A shallow protein surface that mixes greasy side chains with histidines and charged groups poses an awkward problem: a binder has to cover the nonpolar parts without stranding polar groups away from water. The site here, built from helices, strands and loops, belonged to a DUF5753 domain-containing protein from Streptomonospora, and the binder was a nanobody. Every structure and binding outcome below was computed by a model, and none was measured.

Target sequence: MLPVTHLFGHIMALLHATPDAVIAVSDDGTVRICPRSEVAAGEHAVYSRDRMLSEGLVFTPAALEALAARITAKLSDWELVA

Starting nanobody: QVQLVESGGGLVQPGGSLRLSCAASGSIADYSFMGWYRQAPGKQRELVAHISSDGITLYADSVKGRFTISRDNAKNTVYLQMNSLKPEDTAVYYCNENSVHYTGPSRSHIDVTESWGQGTQVTVSS

Predicted starting complex, target first:
């Protein structure tokens, strides 16, 4: 299971990514940011820059915590942390 | 790869002030976020404030108006000025640094690495 604070760093870094960027998580829990088209077969796109902007994410600790919890729940549903 | 050295914690009376410092050294990326988390006994670690290398700040609602984060990029050092301290501010304060590494074609890939300080105790008590 990924630490919530580690996800904060990636969520914040997404602001400075290309418009088509996503947060991609590998089966082993490795996290990176890349264009959606470059997500590898063993990775899952769990959040995107375009979704962040369309949702109007307010950069507060509460909003980051809520988003990180949502991402962690998606990872559990996908059984990425085996 | 980034080492963090914290200072400035201590014991202070309610209404008092403290200034925390966190100096980063090592392989620091051109773009990074530095800041402070805190953890009180029996509670989860929470983000207090952070500042990016281009000056964007973020504060927890509980500290807005009382705490000010600032960054000296020449020294790779972040300061947290804590004013009007309250007993509920009592916690271990941890410095945190996230380095943003651009790779791949047209720097379209981002890897984020994370580093933590050892923590410094802040105690607000009569």
């Amino acid at each position: 299971m990924l630490p919530v604070t580690h996800l904060f760093g990636h969520i914040m870094a997404l602001l400075h990514a290309t418009p088509d960027a996503v947060i991609a998580v590998s089966d082993d829990g490795t996290v990176r940011i890349c264009p959606r088209s470059e997500v590898a077969a063993g990775e899952h796109a769990v959040y995107s820059r375009d979704r962040m902007l369309s949702e109007g994410l307010v950069f507060t600790p509460a909003a980051l915590e809520a988003l990180a919890a949502r991402i962690t729940a998606k990872l559990s549903d996908w059984e990425l942390v085996a | 790869q980034v080492q963090l050295v914290e200072s400035g914690g201590g014991l202070v009376q309610p209404g008092g002030s403290l200034r925390l410092s966190c100096a980063a050294s090592g392989s620091i990326a051109d773009y990074s976020f530095m800041g402070w988390y805190r953890q009180a006994p029996g509670k989860q670690r929470e983000l207090v404030a952070h500042i990016s290398s281009d000056g964007i700040t973020l504060y927890a609602d509980s500290v807005k108006g009382r705490f000010t984060i600032s960054r000296d990029n020449a020294k790779n050092t972040v300061y947290l000025q804590m004013n009007s301290l309250k007993p509920e501010d009592t916690a271990v304060y941890y410095c945190n640094e996230n380095s943003v590494h651009y790779t791949g074609p047209s720097r379209s890939h981002i890897d984020v690495t994370e580093s933590w300080g050892q923590g410094t105790q802040v105690t607000v008590s009569s």

Numbering runs sequentially along each chain, without an antibody scheme. Each design was compared with the baseline, meaning the best design up to that point.

Y31I, in CDR1, was expected to help. Tyr31 had hydrogen-bonded to the target's His16, whereas isoleucine only lay against it. Elsewhere, the binder's Tyr102 gained a hydrogen bond to the His16 backbone and its Ser108 bonded to target Thr18, although its His109 let go of target Arg32 and Cys34. The smaller side chain may have let CDR3 settle differently. This became the baseline.

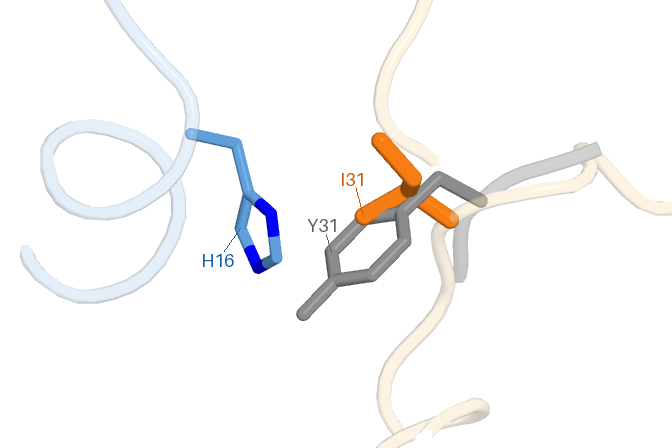
Y31I beside target His16, with the old side chain gray, the new one orange and target residues blue. Each close-up shows one of several predicted models, with close polar atoms joined by dashes; some don't hold up in repeat predictions, and the text doesn't count them.

F33H/L58I was expected to hurt badly. In CDR1, Phe33 had covered the target's Met12, Ala13 and His16, but the more polar histidine only grazed His16. In CDR2, Ile58 traded target Thr60 for Met12, and the binder's Ser108 also lost hydrogen bonds. Uncovering the helix was a plausible cause, though neither replacement was tested alone.

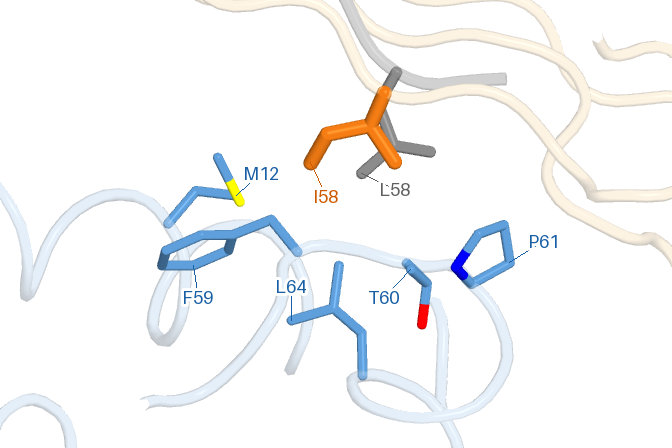
L58I near target Met12, Phe59, Thr60 and Pro61.

With R107E/S108N in CDR3, little change was expected. Arg107 had hardly reached the target, and glutamate made no lasting contact. Asn108 still touched the target's Pro35 but gave up the serine's hydrogen bonds to Thr18, Asp20 and Cys34, suggesting that those bonds were dispensable. The baseline stayed.

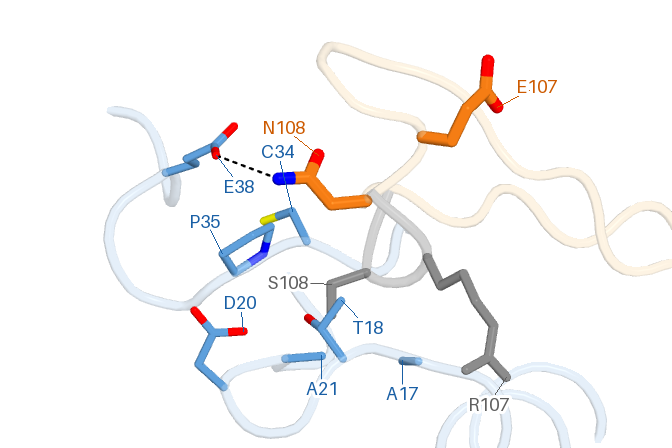
R107E/S108N near target Thr18, Asp20, Cys34 and Pro35.

A second CDR3 pair, N98L/S108V, was expected to hurt severely, and the model could not place the nanobody reliably. Asn98 had rested against the target's Gly9, while Ser108 had sat among polar partners. Both new side chains were nonpolar, but the blame could not be divided.

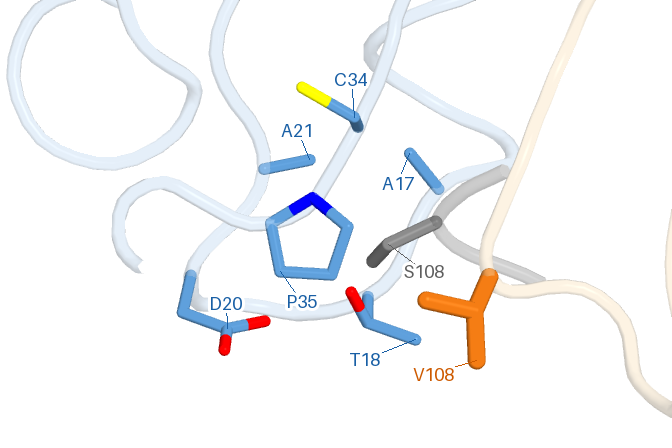
S108V near target Thr18, Asp20 and Pro35.

L58W alone was also expected to hurt greatly, leaving no trustworthy binding geometry. Leucine had fitted against the target's Phe59, Thr60 and Pro61. The much larger indole may have been hard to accommodate with the surrounding binder residues as they then stood.

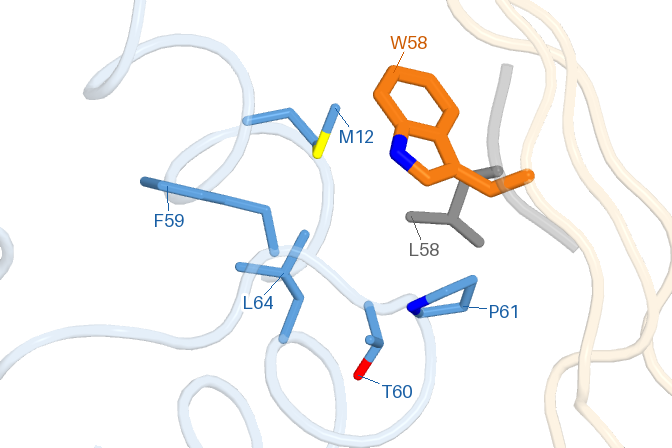
L58W beside target Phe59, Thr60 and Pro61.

D54S, in CDR2, was expected to make little difference and was not kept. Aspartate had only brushed the target's His16, and serine had no steady partner, as might suit a position on the rim. The binder's His50 slipped off target Met12 without evident cost.

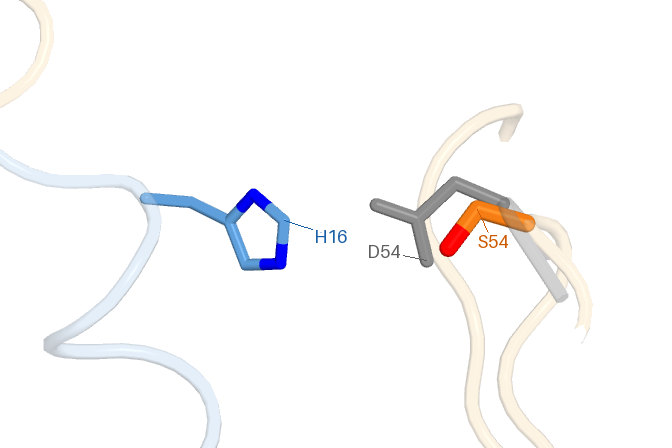
D54S near target His16.

The CDR3 design R107T/E114L was expected to hurt considerably. Thr107 remained as marginal as the arginine. Leu114 touched the target's Thr5 and His6 but could not reproduce the glutamate's hydrogen bond to Thr5, and the binder's Ile110 lost target Ala17. Either loss could have contributed.

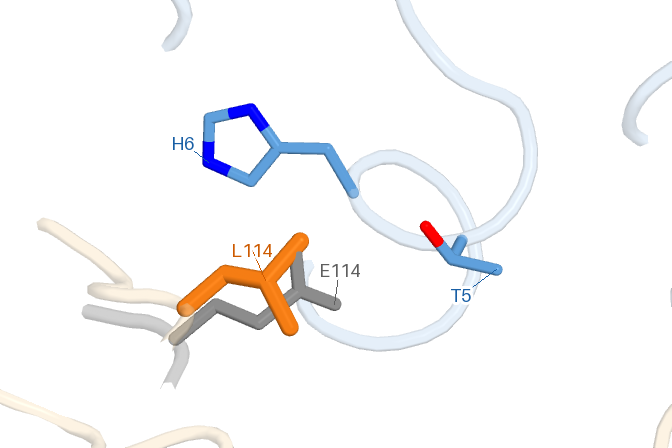
E114L beside target Thr5 and His6.

Y59T/V112A was expected to hurt heavily, with no dependable complex to inspect. Tyr59 in CDR2 had scarcely met the target's Pro61, whereas Val112 in CDR3 had nestled against target Gly9 and His10. Glycine leaves a hollow on a helix that alanine might fill poorly, although the pair did not isolate that effect.

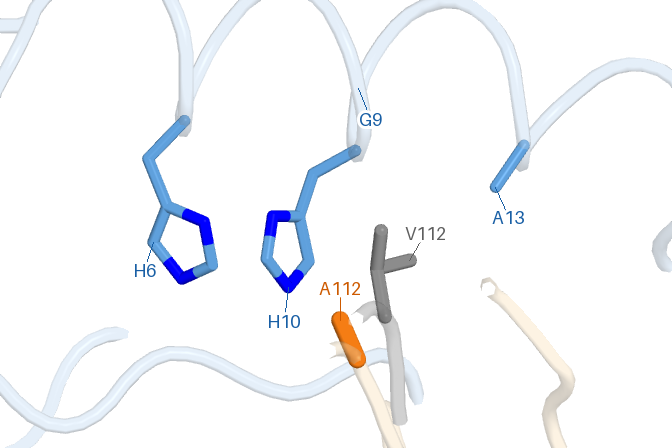
V112A, overlaid on the baseline pose, near target Gly9 and His10.

For I110F, the expectation was that it would hurt sharply, and the nanobody's placement became uncertain. Ile110 in CDR3 had lain against the target's Ala17 and Ile33 while pairing backbone to backbone with Ile33. Phenylalanine is hydrophobic too, so the likely problem was shape: a broad ring where a compact, strand-favoring side chain had fitted.

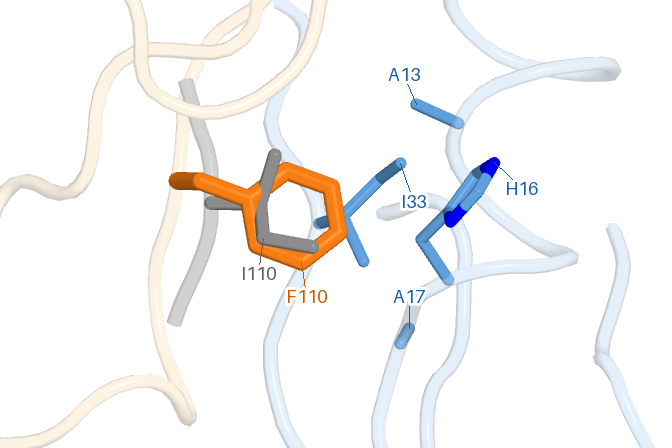
I110F near target Ala13, His16, Ala17 and Ile33.

F33W was expected neither to help nor to hurt much. Tryptophan kept the phenylalanine's contacts with the target's Met12 and Ala13 but lost His16. Set against the earlier histidine design, this suggested that nonpolar cover of the helix mattered more than exact ring size. Phenylalanine stayed.

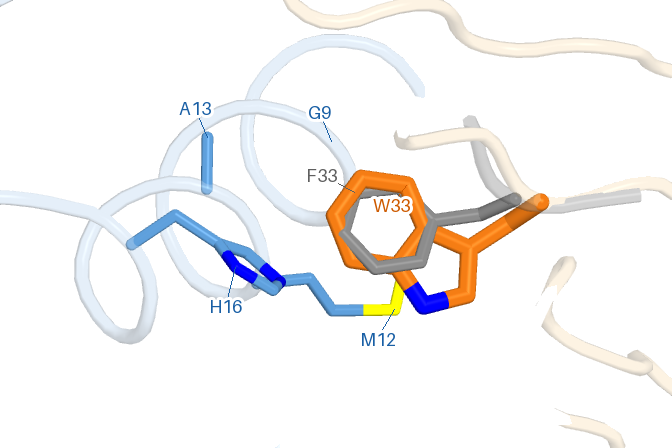
F33W over target Met12, Ala13 and His16.

S52M/S108R was expected to help. Ser52 in CDR2 had lacked a steady partner, whereas methionine reached the target's Met12 and Phe59. Arg108 gave up the serine's hydrogen bonds, lay along target Thr18 and Pro35, and formed a salt bridge with Glu38. The binder's His109 also regained target Arg32 and Cys34 while losing some other packing. Added nonpolar burial and charge pairing were both plausible contributors, and both replacements entered the baseline.

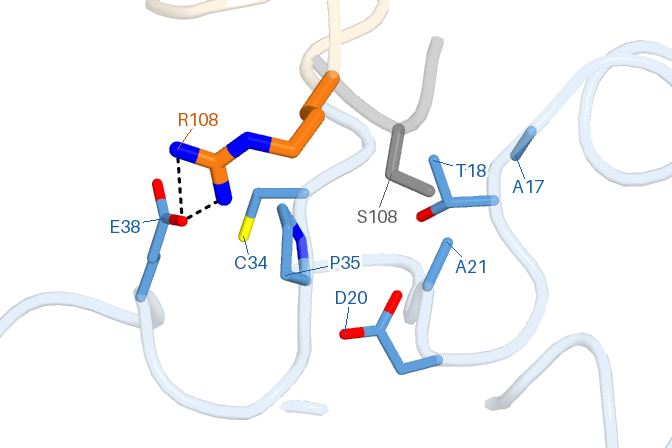
S108R near target Thr18, Pro35 and Glu38.

The charge reversal E114R was expected to hurt, even though arginine hydrogen-bonded to the target's His6 and His10. It abandoned target Thr5, while the binder's Met52 and Leu58 lost target Phe59 and Pro61, respectively. Leucine here had also forfeited the Thr5 hydrogen bond, so that bond may have helped seat the nanobody.

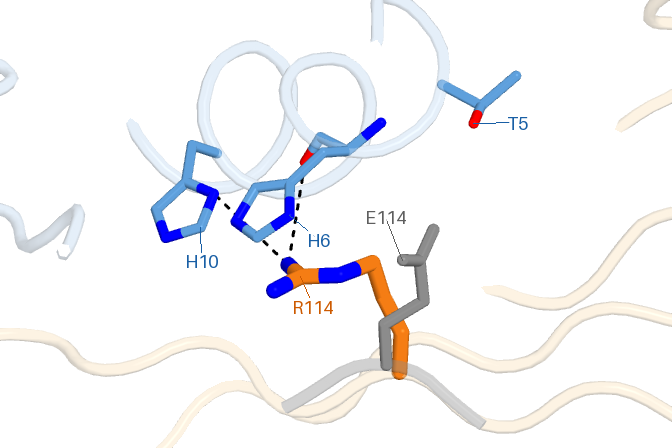
E114R beside target Thr5, His6 and His10.

S53A/R108W was expected to hurt a great deal and yielded no convincing arrangement of the complex. Alanine removed the CDR2 hydroxyl that had bonded to the target's His16, and tryptophan removed the charge that had paired with target Glu38. Either could have been responsible.

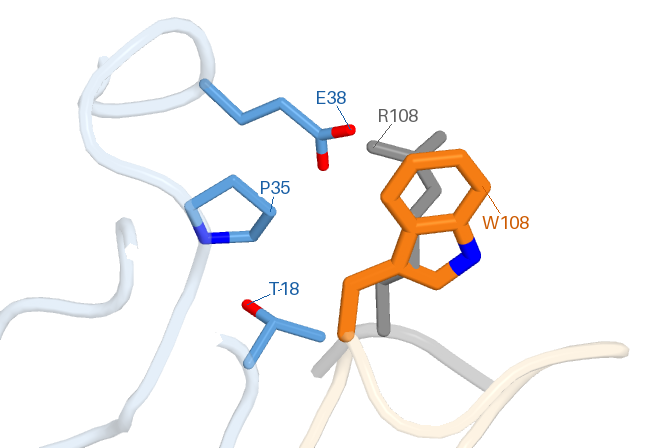
R108W near target Thr18, Pro35 and Glu38.

The expected effect of H50Y/Y59K, both in CDR2, was roughly neutral. Tyr50 made fuller contact with the target's Met12 than histidine had, and Lys59 stayed at the fringe of target Pro61. However, the binder's Leu58 lost Pro61 and its Val112 lost target Gly9, perhaps cancelling any gain. Neither replacement was retained.

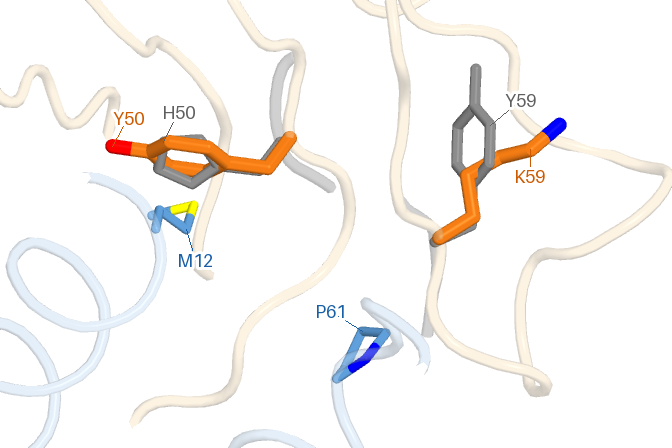
H50Y/Y59K near target Met12 and Pro61.

R108I/I110K was expected to hurt drastically, and the model found no reliable way to dock it. Isoleucine could not keep the arginine's salt bridge to the target's Glu38. Lysine, meanwhile, brought a charge to the position that had fitted against target His16, Ala17 and Ile33, where shedding water would probably be costly.

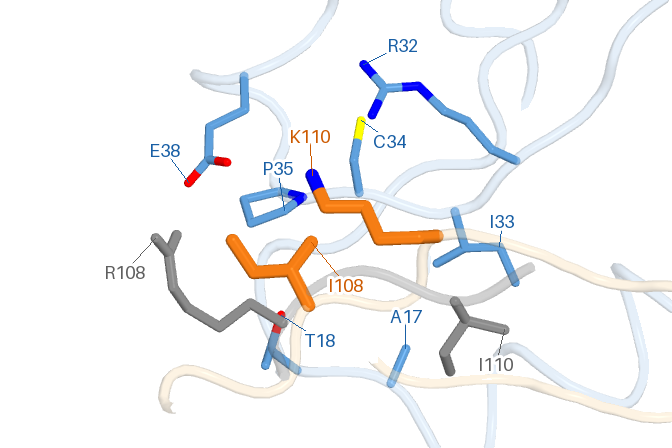
R108I/I110K, overlaid on the baseline pose, near target Ala17, Ile33 and Glu38.

No real change was expected from H109S/D111T in CDR3. Ser109 kept the histidine's contact with the target's Cys34 but lost its hydrogen bonds to Arg32 and Glu38. Thr111, like the aspartate, only skimmed target Arg32. Those hydrogen bonds apparently added little, possibly because water could substitute for them. The baseline was unchanged.

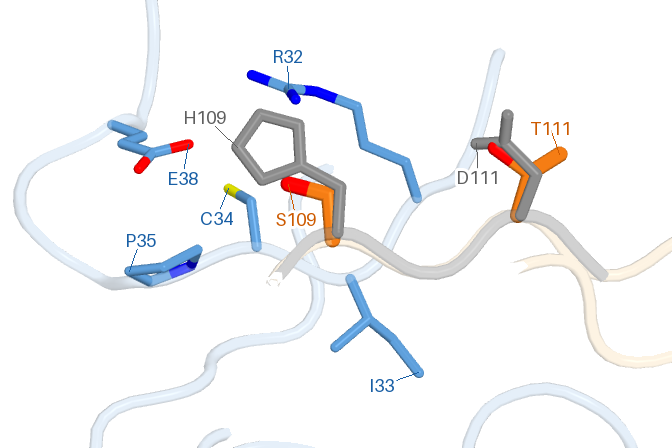
H109S/D111T near target Arg32, Cys34 and Glu38.

L58W/N98Y was expected to help, and it became the baseline. Asn98 had been only loosely near the target's Gly9 and Met12; tyrosine covered both, along with Thr5, and hydrogen-bonded to the Thr5 backbone. Trp58 exchanged target Pro61 for Val58 and Thr60 while keeping Phe59. The binder's Ala60 picked up Pro61, and its His50 bonded to the target's Phe59 backbone. Since L58W alone had fared badly, its fit presumably depended on Tyr98, on the Met52 and Arg108 acquired since, or on some combination.

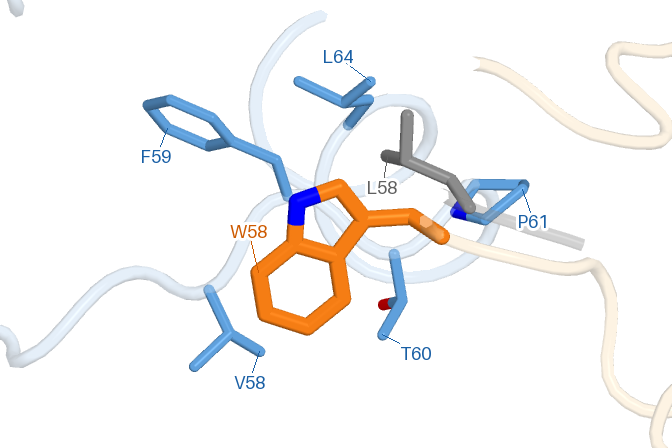
L58W beside target Val58, Phe59, Thr60 and Pro61.

Placing glutamates in CDR3 with Y102E/D111E was expected to hurt substantially. Glu102 lost the tyrosine's hydrogen bond to the target's His16 backbone, and Glu111 drifted from target Arg32. Farther off, the binder's His50 lost its bond to target Phe59, and its Met52 left both Phe59 and Met12, suggesting that the disturbance spread across the interface.

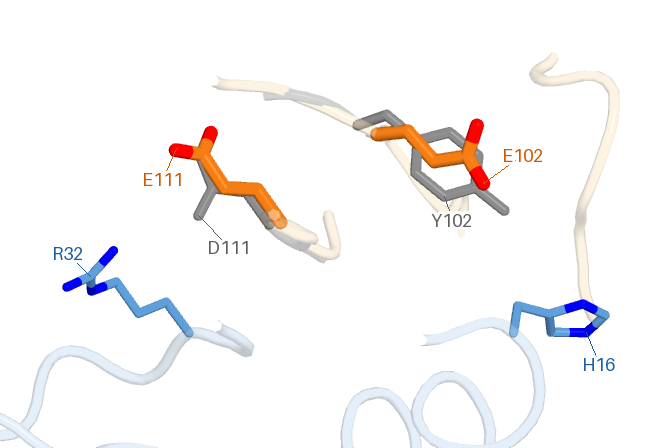
Y102E/D111E near target His16 and Arg32.

I31T/I110T was expected to hurt severely, with no credible bound position. Both isoleucines had touched the target's His16, and Ile110 had also met Ala17 and Ile33. Threonine preserves the branching but is smaller and more polar, so lost nonpolar contact was a reasonable explanation, at either position or both.

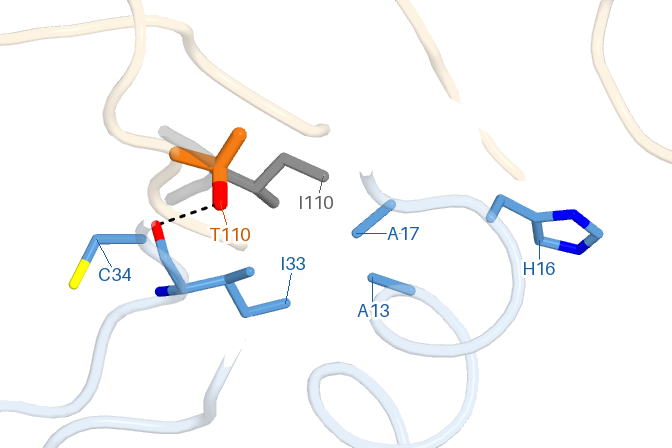
I110T near target His16, Ala17 and Ile33.

The best design overall carried Y31I/S52M/L58W/N98Y/S108R. It was predicted to bind far better than the starting nanobody, with a confidently modelled interface.

Final nanobody: QVQLVESGGGLVQPGGSLRLSCAASGSIADISFMGWYRQAPGKQRELVAHIMSDGITWYADSVKGRFTISRDNAKNTVYLQMNSLKPEDTAVYYCNEYSVHYTGPSRRHIDVTESWGQGTQVTVSS

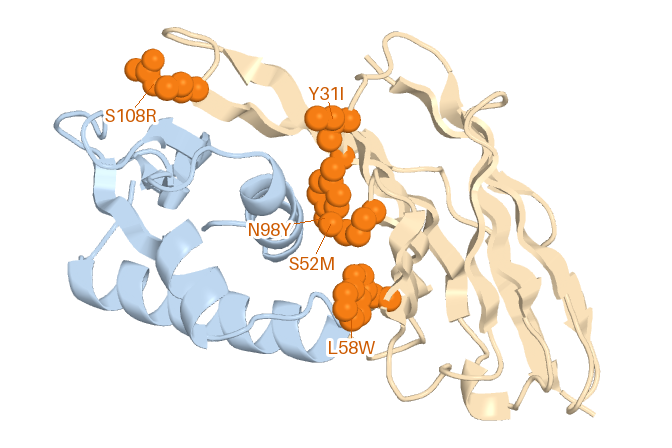
The final complex, with the target pale blue, the binder pale orange and side chains that differ from the start as orange spheres.

Taken together, the predictions favored broad, mostly nonpolar cover of the target helix from Thr5 to His16. The binder supplied it through Ile31, an aromatic Phe33 (or tryptophan), Met52, Tyr98 and Val112, supported by framework Tyr37, Leu47 and Trp116. Its Met52 and Trp58 extended that cover to the target's Phe59 loop, though tryptophan was favored only in the later context. At the target's Ile33 strand, the preference was for binder Ile110, compact and hydrophobic, with its backbone paired.

The favored polar contacts were binder Glu114 with target Thr5, binder Ser53 and Tyr102 with target His16, and binder Arg108 with target Glu38, though most of that evidence came from paired replacements. Binder positions 54, 59, 107, 109 and 111 each tolerated at least one change. The predictions argued against a ring at binder position 110 and a charge reversal at 114. Less directly, they also disfavored polar side chains at 33 or 110, hydrophobic ones at 108, and a smaller one at 112.